Biochemist: Which surface of the target, hydrogenase maturation factor HypA from Moorella glycerini, does this nanobody cover? These are the starting sequences, each numbered sequentially, without an antibody numbering scheme.

Target: MNCMHELALMQGILDVVTKNAHSYGLRRITKIKLVIGKLRAVVPDSLEFCFTTLKEDIPLIAQGELEVEIKEIEGSCRRCSHQFLVEGYRFRCPQCECTDVDIVSGSELYVDYIEGD

Starting nanobody: QVQLQESGGGLVQAGGSLRLSCAASGNTISHNDVGWYRQAPGKEREFVAGINFKDRTTYADSVKGRFTISRDNAKNTVYLQMNSLKPEDTAVYYCAVSRIDLDPDFGLKDYWGQGTQVTVSS

Computed backbone of the complex, before any changes:
Amino acid sequence: MNCMHELALMQGILDVVTKNAHSYGLRRITKIKLVIGKLRAVVPDSLEFCFTTLKEDIPLIAQGELEVEIKEIEGSCRRCSHQFLVEGYRFRCPQCECTDVDIVSGSELYVDYIEGD
Amino acid sequence: QVQLQESGGGLVQAGGSLRLSCAASGNTISHNDVGWYRQAPGKEREFVAGINFKDRTTYADSVKGRFTISRDNAKNTVYLQMNSLKPEDTAVYYCAVSRIDLDPDFGLKDYWGQGTQVTVSS
Repeated sequence: MNCMHELALMQGILDVVTKNAHSYGLRRITKIKLVIGKLRAVVPDSLEFCFTTLKEDIPLIAQGELEVEIKEIEGSCRRCSHQFLVEGYRFRCPQCECTDVDIVSGSELYVDYIEGD
Repeated sequence: QVQLQESGGGLVQAGGSLRLSCAASGNTISHNDVGWYRQAPGKEREFVAGINFKDRTTYADSVKGRFTISRDNAKNTVYLQMNSLKPEDTAVYYCAVSRIDLDPDFGLKDYWGQGTQVTVSS
């Protein structure tokens, strides 16, 4: 599996999470929870593979787990205010067929939380 | 963006009590550092109470023994119980949460609510 994009992303995540955990004096990280919007086009299986590979060299995280939540693309119609799931990247209101749509979910990219002791 | 919602403010007589709530979407509050701050008219915002992700609590000296911060993980909500309220506690109270963002840069960022007014009358 070639995950050059996900590898760079995971390396950055582990760097910042490790720094954060050290500032709290954690002896180990048991879980990292990520939230990633579907518009980011991240492949979850590739990200999990990169995590498993990279964590082996980081004692603080070696026994940790990764949880990834993918946020669906949600739109809000500017004409009728209807909120809906955007399927197939089709930005059209299913209620009034207007294409003037605000994106209200799907661009997320953050660490929701970490757990450790 | 993290969206925080404070509630529970209002008008209360000195010696009274109020409980403030701060809720957010997801698990951001239940597993991260959360703090309460307040700002009186003409003054700078000041720290009131905090709870870290391991449930360790910290209080400003001016509120110790009167205020209690707590967290309900099932509701992703943090509370500030305010007892023995004094007129000098009058302020807009804000909650803030810290989260590690990965865009545009990787880093710990603070997110603030809109605030809730607490007014303590004599």

Structural biologist: It covers a helix and the neighboring strand. The binder's CDR3 pairs with that strand, placing I100, L102 and F106 against a largely hydrophobic patch that includes the target's I13, V16 and V111. CDR1 lies near the target's D112 and Y113, and CDR2 near its Y24 and L26. All structures and binding outcomes here are model predictions, not measurements.

Biochemist: What comes of F to L at position 53 and K to R at position 54, in CDR2?

Structural biologist: Together they are predicted to be neutral. The smaller L53 keeps the target's Y24 but loses its L26. R54, replacing a lysine that hardly engages, reaches both and hydrogen bonds to the target backbone at Y24 and G25. Gain and loss may cancel. The starting design remains the incumbent.

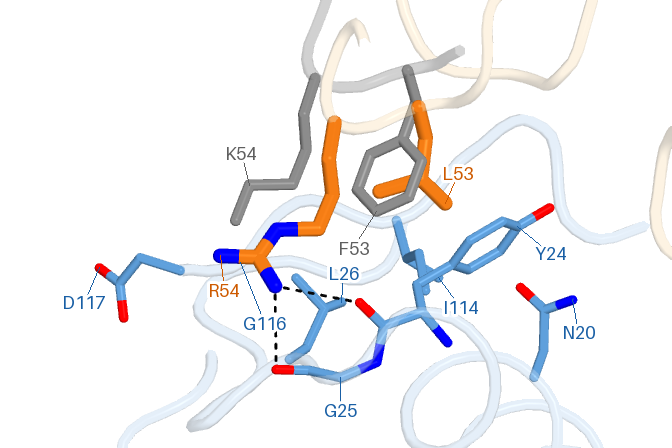
Binder substitutions F to L at 53 and K to R at 54 near target Y24, G25 and L26, with old side chains gray, new ones orange and target residues blue. In every panel, a dashed line is a polar contact in that particular model; only those that persist from model to model count as bonds in the text.

Biochemist: And T to D at position 28 in CDR1, with D to N at position 101 in CDR3?

Structural biologist: Predicted binding is far weaker, and the variant has no reliable placement. T28 hydrogen bonds to the target's D112, which an aspartate might repel. D101 only grazes the target's L109 and Y110, but I cannot separate the two effects.

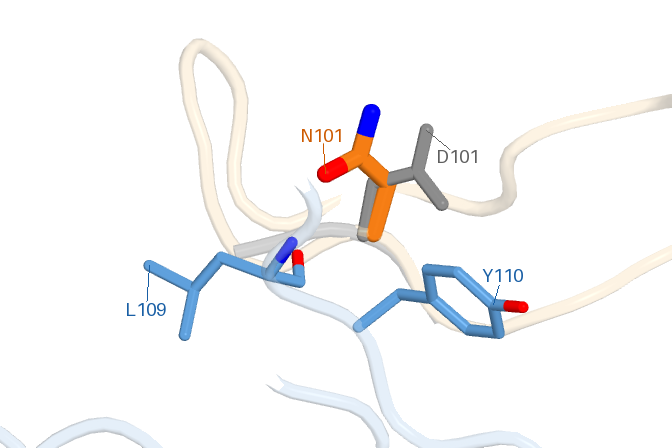
D to N at binder position 101, beside target L109 and Y110.

Biochemist: How about K to L at position 54 and D to E at position 103, in CDR3?

Structural biologist: This is a better predicted binder and becomes the incumbent. L54 rests against the target's L26, a hydrophobic match the lysine does not make. E103 preserves the salt bridge to the target's R40 but leaves its L109, and the binder's I100 loses target V17. The leucine pairing plausibly helps, though neither substitution is isolated.

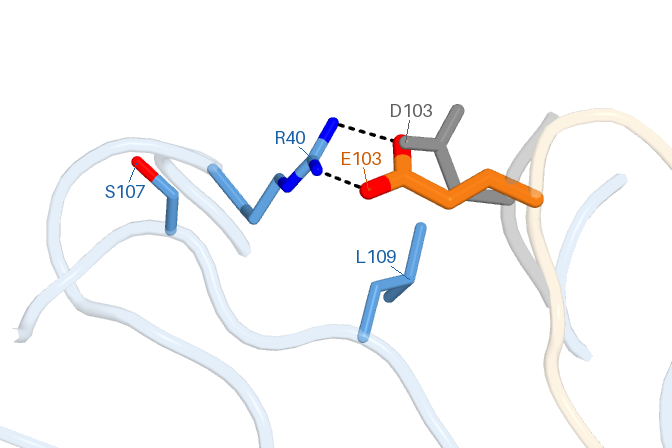
D to E at binder position 103, with target R40 and L109.

Biochemist: What about I to G at position 100 and L to R at position 108, both in CDR3?

Structural biologist: A large predicted loss, with no dependable pose. I100 sits against the target's V16, N20 and V111 and pairs backbones with V111. Glycine probably leaves a cavity and loosens the loop. L108 merely brushes the target's N20, and the arginine's share is unknown.

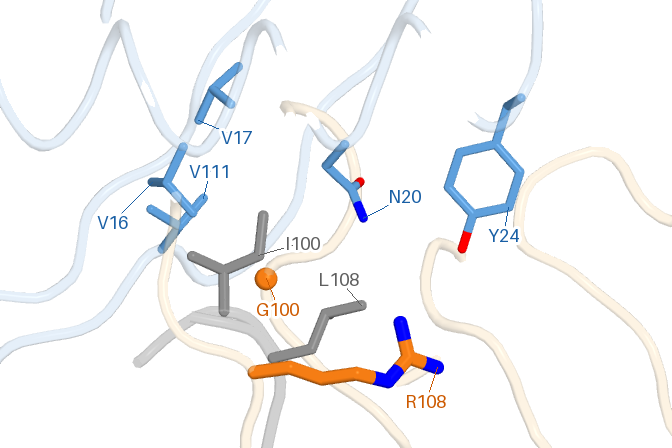
I to G at binder position 100 and L to R at 108, overlaid on the incumbent's pose near target V16, N20 and V111.

Biochemist: Take H to K at position 31 in CDR1 and N to D at position 52 in CDR2.

Structural biologist: The pair is predicted to be beneficial, and both are carried forward. K31 lies along the target's Y113, as histidine does, while its positive tip adds a salt bridge to target E115. D52 largely gives up the asparagine's contact with target Y24. The new charge pair is the likelier contributor.

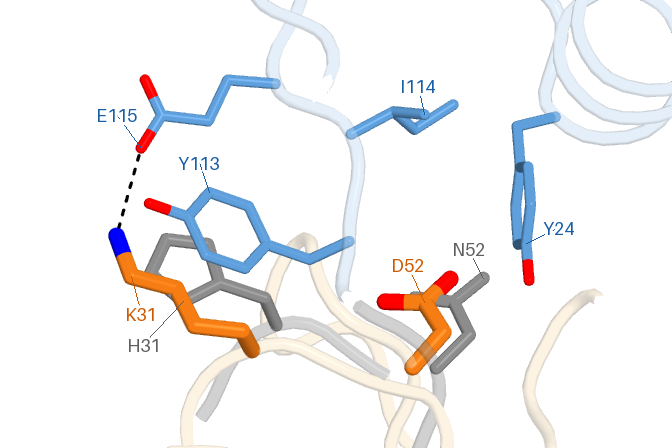
H to K at binder position 31 and N to D at 52, with target Y24, Y113 and E115.

Biochemist: Within CDR3, what do R to I at position 99 and L to M at position 102 do?

Structural biologist: They make a much poorer predicted binder. I99 still meets the target's Y110, which the binder's V2 and D101 now touch too. M102 keeps the backbone pairing with target L109 but loses leucine's contact with target V111. Flexible methionine may fit less snugly, or the arginine may be missed.

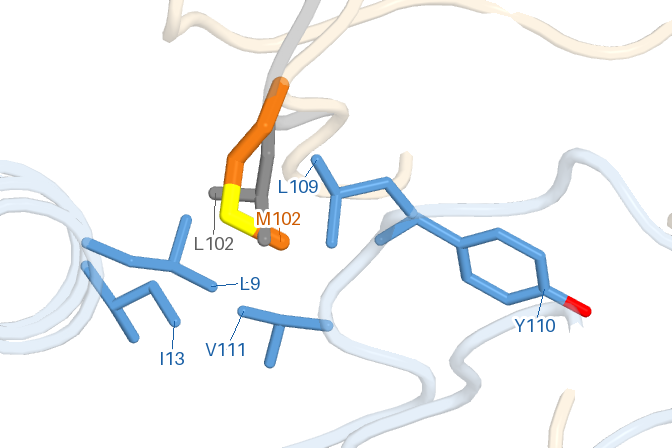
L to M at binder position 102, among target I13, L109, Y110 and V111.

Biochemist: And R to I at position 56 in CDR2, with L to I at position 102?

Structural biologist: Again, predicted binding is much weaker. R56 hydrogen bonds to the backbone of the target's Y24; isoleucine cannot, and makes no lasting contact. I102 retains all of leucine's partners, while minor contacts shift elsewhere. The lost bond is a suspect, although isoleucine's different branching at 102 could also matter.

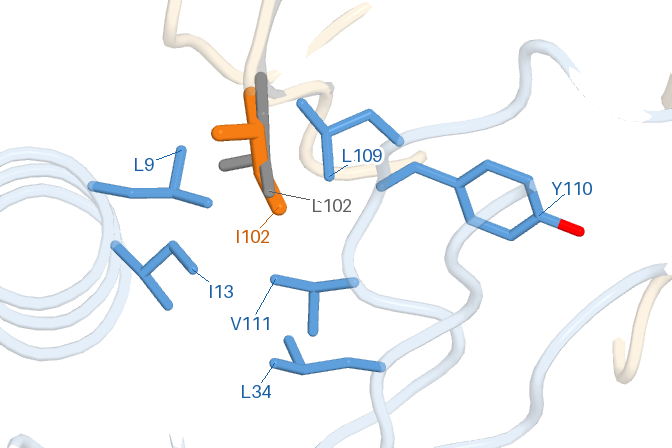
L to I at binder position 102, with target I13, L109 and V111.

Biochemist: What happens with R to G at position 56 and R to K at position 99?

Structural biologist: The variant is far inferior by the score. K99 stays on the target's Y110 and adds a salt bridge and a hydrogen bond with its D112. However, G56 loses the bond to the target's Y24 backbone, and binder F53 slips off target I114. This strengthens the case for R56 without clearing K99.

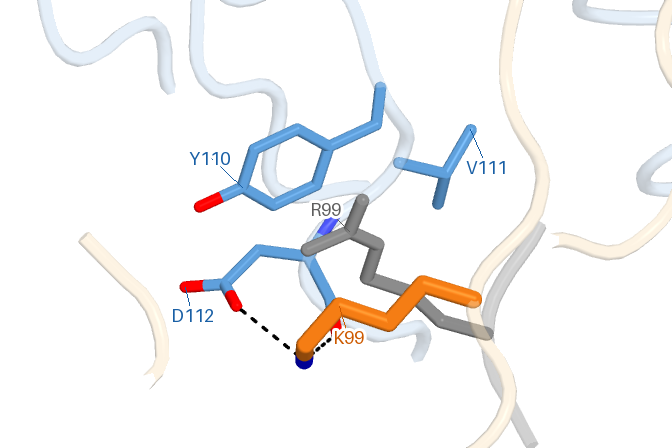
R to K at binder position 99, near target Y110 and D112.

Biochemist: Suppose we have K to V at position 31 and R to V at position 99.

Structural biologist: These are predicted to be strongly deleterious, and the model cannot place the binder convincingly. Valine cannot reproduce K31's salt bridge to the target's E115, and offers less surface than R99 to its Y110. Both short side chains may fall short of their partners.

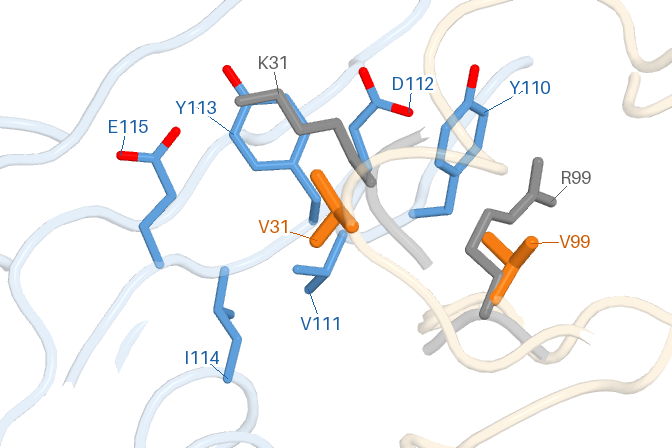
K to V at binder position 31 and R to V at 99, overlaid on the incumbent's pose beside target Y110, Y113 and E115.

Biochemist: How do E to Y at position 103 and D to E at position 110, both in CDR3, fare?

Structural biologist: They bring a predicted gain and form the new incumbent. Y103 trades the salt bridge with the target's R40 for packing against R40 and L109; an aromatic ring can suit both arginine and leucine. Binder F106 loses target L9. Neither acid at binder position 110 holds a contact, so tyrosine is the more apparent explanation, though an indirect effect is possible.

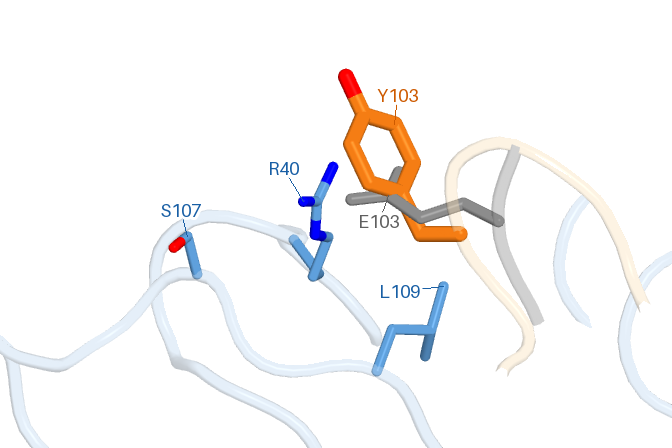
E to Y at binder position 103, with target R40 and L109.

Biochemist: What of T to H at position 28 and D to M at position 101?

Structural biologist: Predicted binding is weaker. H28 still hydrogen bonds to the target's D112, but loses threonine's backbone bond to it and the contact with target Y113. Binder G26 also loses its bond to target Y110. M101 now touches that tyrosine and binder Y103 bonds to target R40, apparently without compensating. Compact threonine may seat CDR1 better.

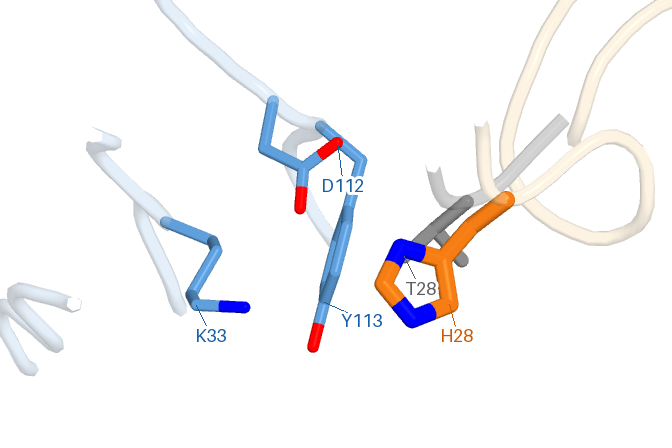
T to H at binder position 28, beside target D112 and Y113.

Biochemist: And reverting K to H at position 31 and E to D at position 110?

Structural biologist: That gives a poorer predicted binder. H31 keeps the target's Y113 but forfeits the salt bridge to its E115. The hydrogen bonds from binder G26 and T28 to the target strand disappear too, suggesting a looser CDR1. Binder position 110 stays out of steady contact.

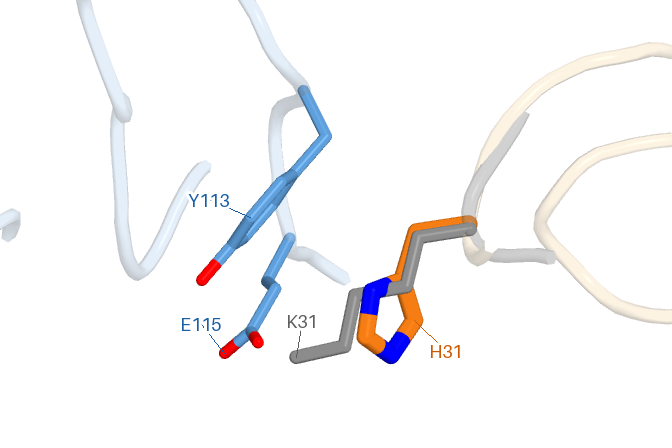
K to H at binder position 31, near target Y113 and E115.

Biochemist: In CDR3, what follows from F to I at position 106 and L to N at position 108?

Structural biologist: Predicted binding is essentially unchanged, so the incumbent stays. I106 covers the target's G12 and V16 but no longer reaches its I13. N108 skims target N20, where leucine has no steady contact, and binder G26 loses its hydrogen bond. A smaller hydrophobic residue seems adequate at 106, at least in this pairing.

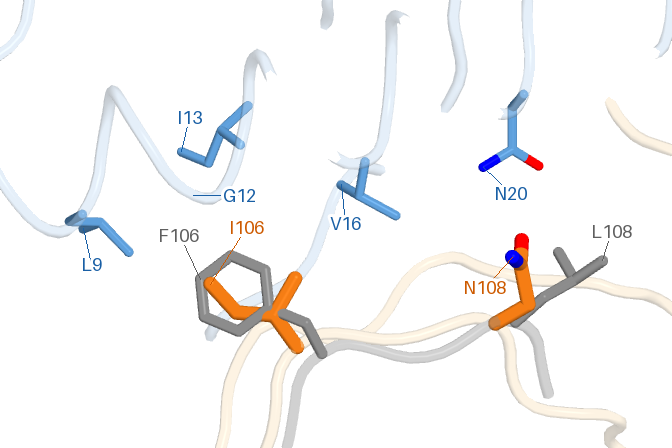
F to I at binder position 106 and L to N at 108, along target G12, I13, V16 and N20.

Biochemist: What if K to H at position 31 comes with Y to D at position 103?

Structural biologist: The result is a predicted loss. H31 touches the target's Y113 and E115 but forms no salt bridge. D103 contacts target L109 and restores the salt bridge to R40, and binder F106 regains target L9. Both variants that revert position 31 fall behind, which supports lysine, though tyrosine's removal may contribute here.

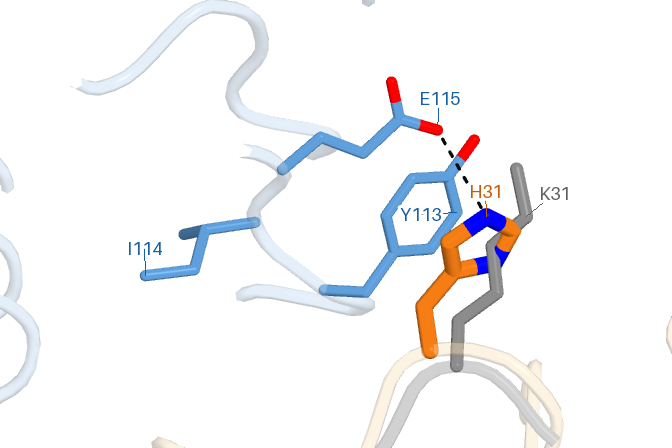
K to H at binder position 31, with target Y113, I114 and E115.

Biochemist: How does G to R at position 26 in CDR1 do with R to S at position 99?

Structural biologist: It is far inferior by the score and has no trustworthy pose. G26's backbone hydrogen bonds to the target's Y110, and R99 leans on the same ring. A bulky arginine at 26 might crowd that spot, while serine at 99 would probably leave it less covered.

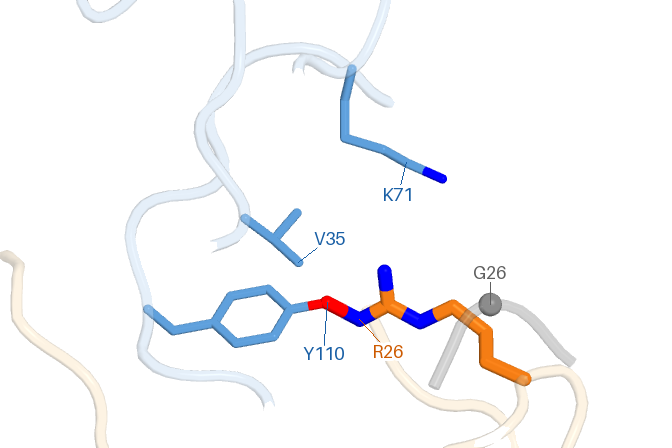
G to R at binder position 26, near target V35, K71 and Y110.

Biochemist: And D to F at position 101 with L to M at position 102?

Structural biologist: Predicted binding is far weaker, with the binder's position unresolved. D101 scarcely touches the target but might shape the loop, while L102 nestles among the target's I13, L109, Y110 and V111. Methionine at 102 again accompanies a large drop, though phenylalanine could be disruptive itself.

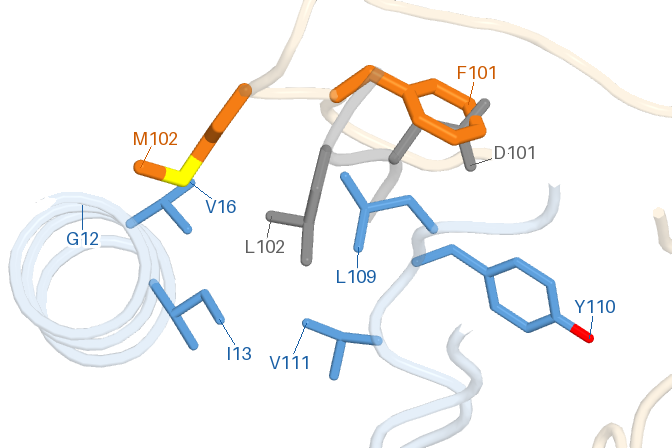
D to F at binder position 101 and L to M at 102, overlaid on the incumbent's pose near target I13, L109 and Y110.

Biochemist: What about N to D at position 27 in CDR1 and I to R at position 100?

Structural biologist: The combination is predicted to be highly deleterious, and no credible pose emerges. Arginine would bring charge into I100's largely nonpolar seat by the target's V16 and V111. N27 only skirts the target's Y110 and D112, but an aspartate there might be repelled by D112.

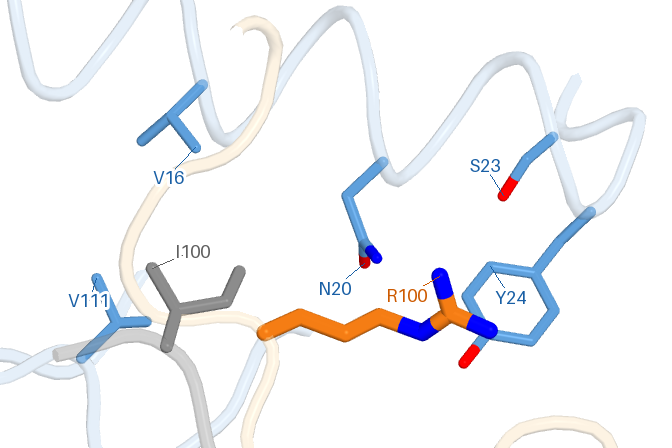
I to R at binder position 100, overlaid on the incumbent's pose among target V16, N20 and V111.

Biochemist: Which design is best overall?

Structural biologist: The incumbent carrying K31, D52, L54, Y103 and E110. It is a far better predicted binder than the start, with moderate confidence in its interface.

Final nanobody: QVQLQESGGGLVQAGGSLRLSCAASGNTISKNDVGWYRQAPGKEREFVAGIDFLDRTTYADSVKGRFTISRDNAKNTVYLQMNSLKPEDTAVYYCAVSRIDLYPDFGLKEYWGQGTQVTVSS

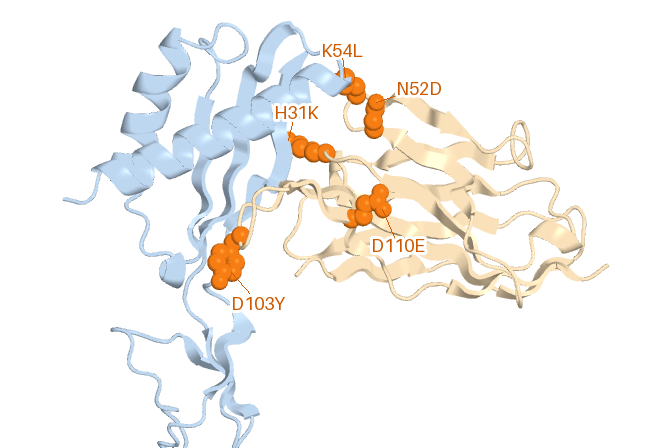
The final complex, with the target pale blue, the binder pale orange and side chains that differ from the start as orange spheres.

Biochemist: So what does this target want from a binder?

Structural biologist: The predictions favor a CDR3 that pairs backbones with the target's L109 and V111, with binder I100 and L102 filling the hydrophobic groove between strand and helix. A hydrophobic residue at binder position 106 covers the helix, R99 lies on target Y110, and tyrosine at 103 suits target R40 and L109.

In CDR1, they favor small G26 and T28 hydrogen bonding to the strand, and K31 reaching target E115. The binder's N32 and D33 supply further hydrogen bonds, to target D112 and Y24. In CDR2, they favor hydrophobic F53 and L54 at target L26, and R56 bonding to the target's Y24 backbone.

They disfavor glycine or arginine at binder position 100, replacing R56, R99 or L102, and acidic residues facing target D112. An added salt bridge does not guarantee a predicted gain. Because the substitutions all come in pairs, each single-position preference remains an inference.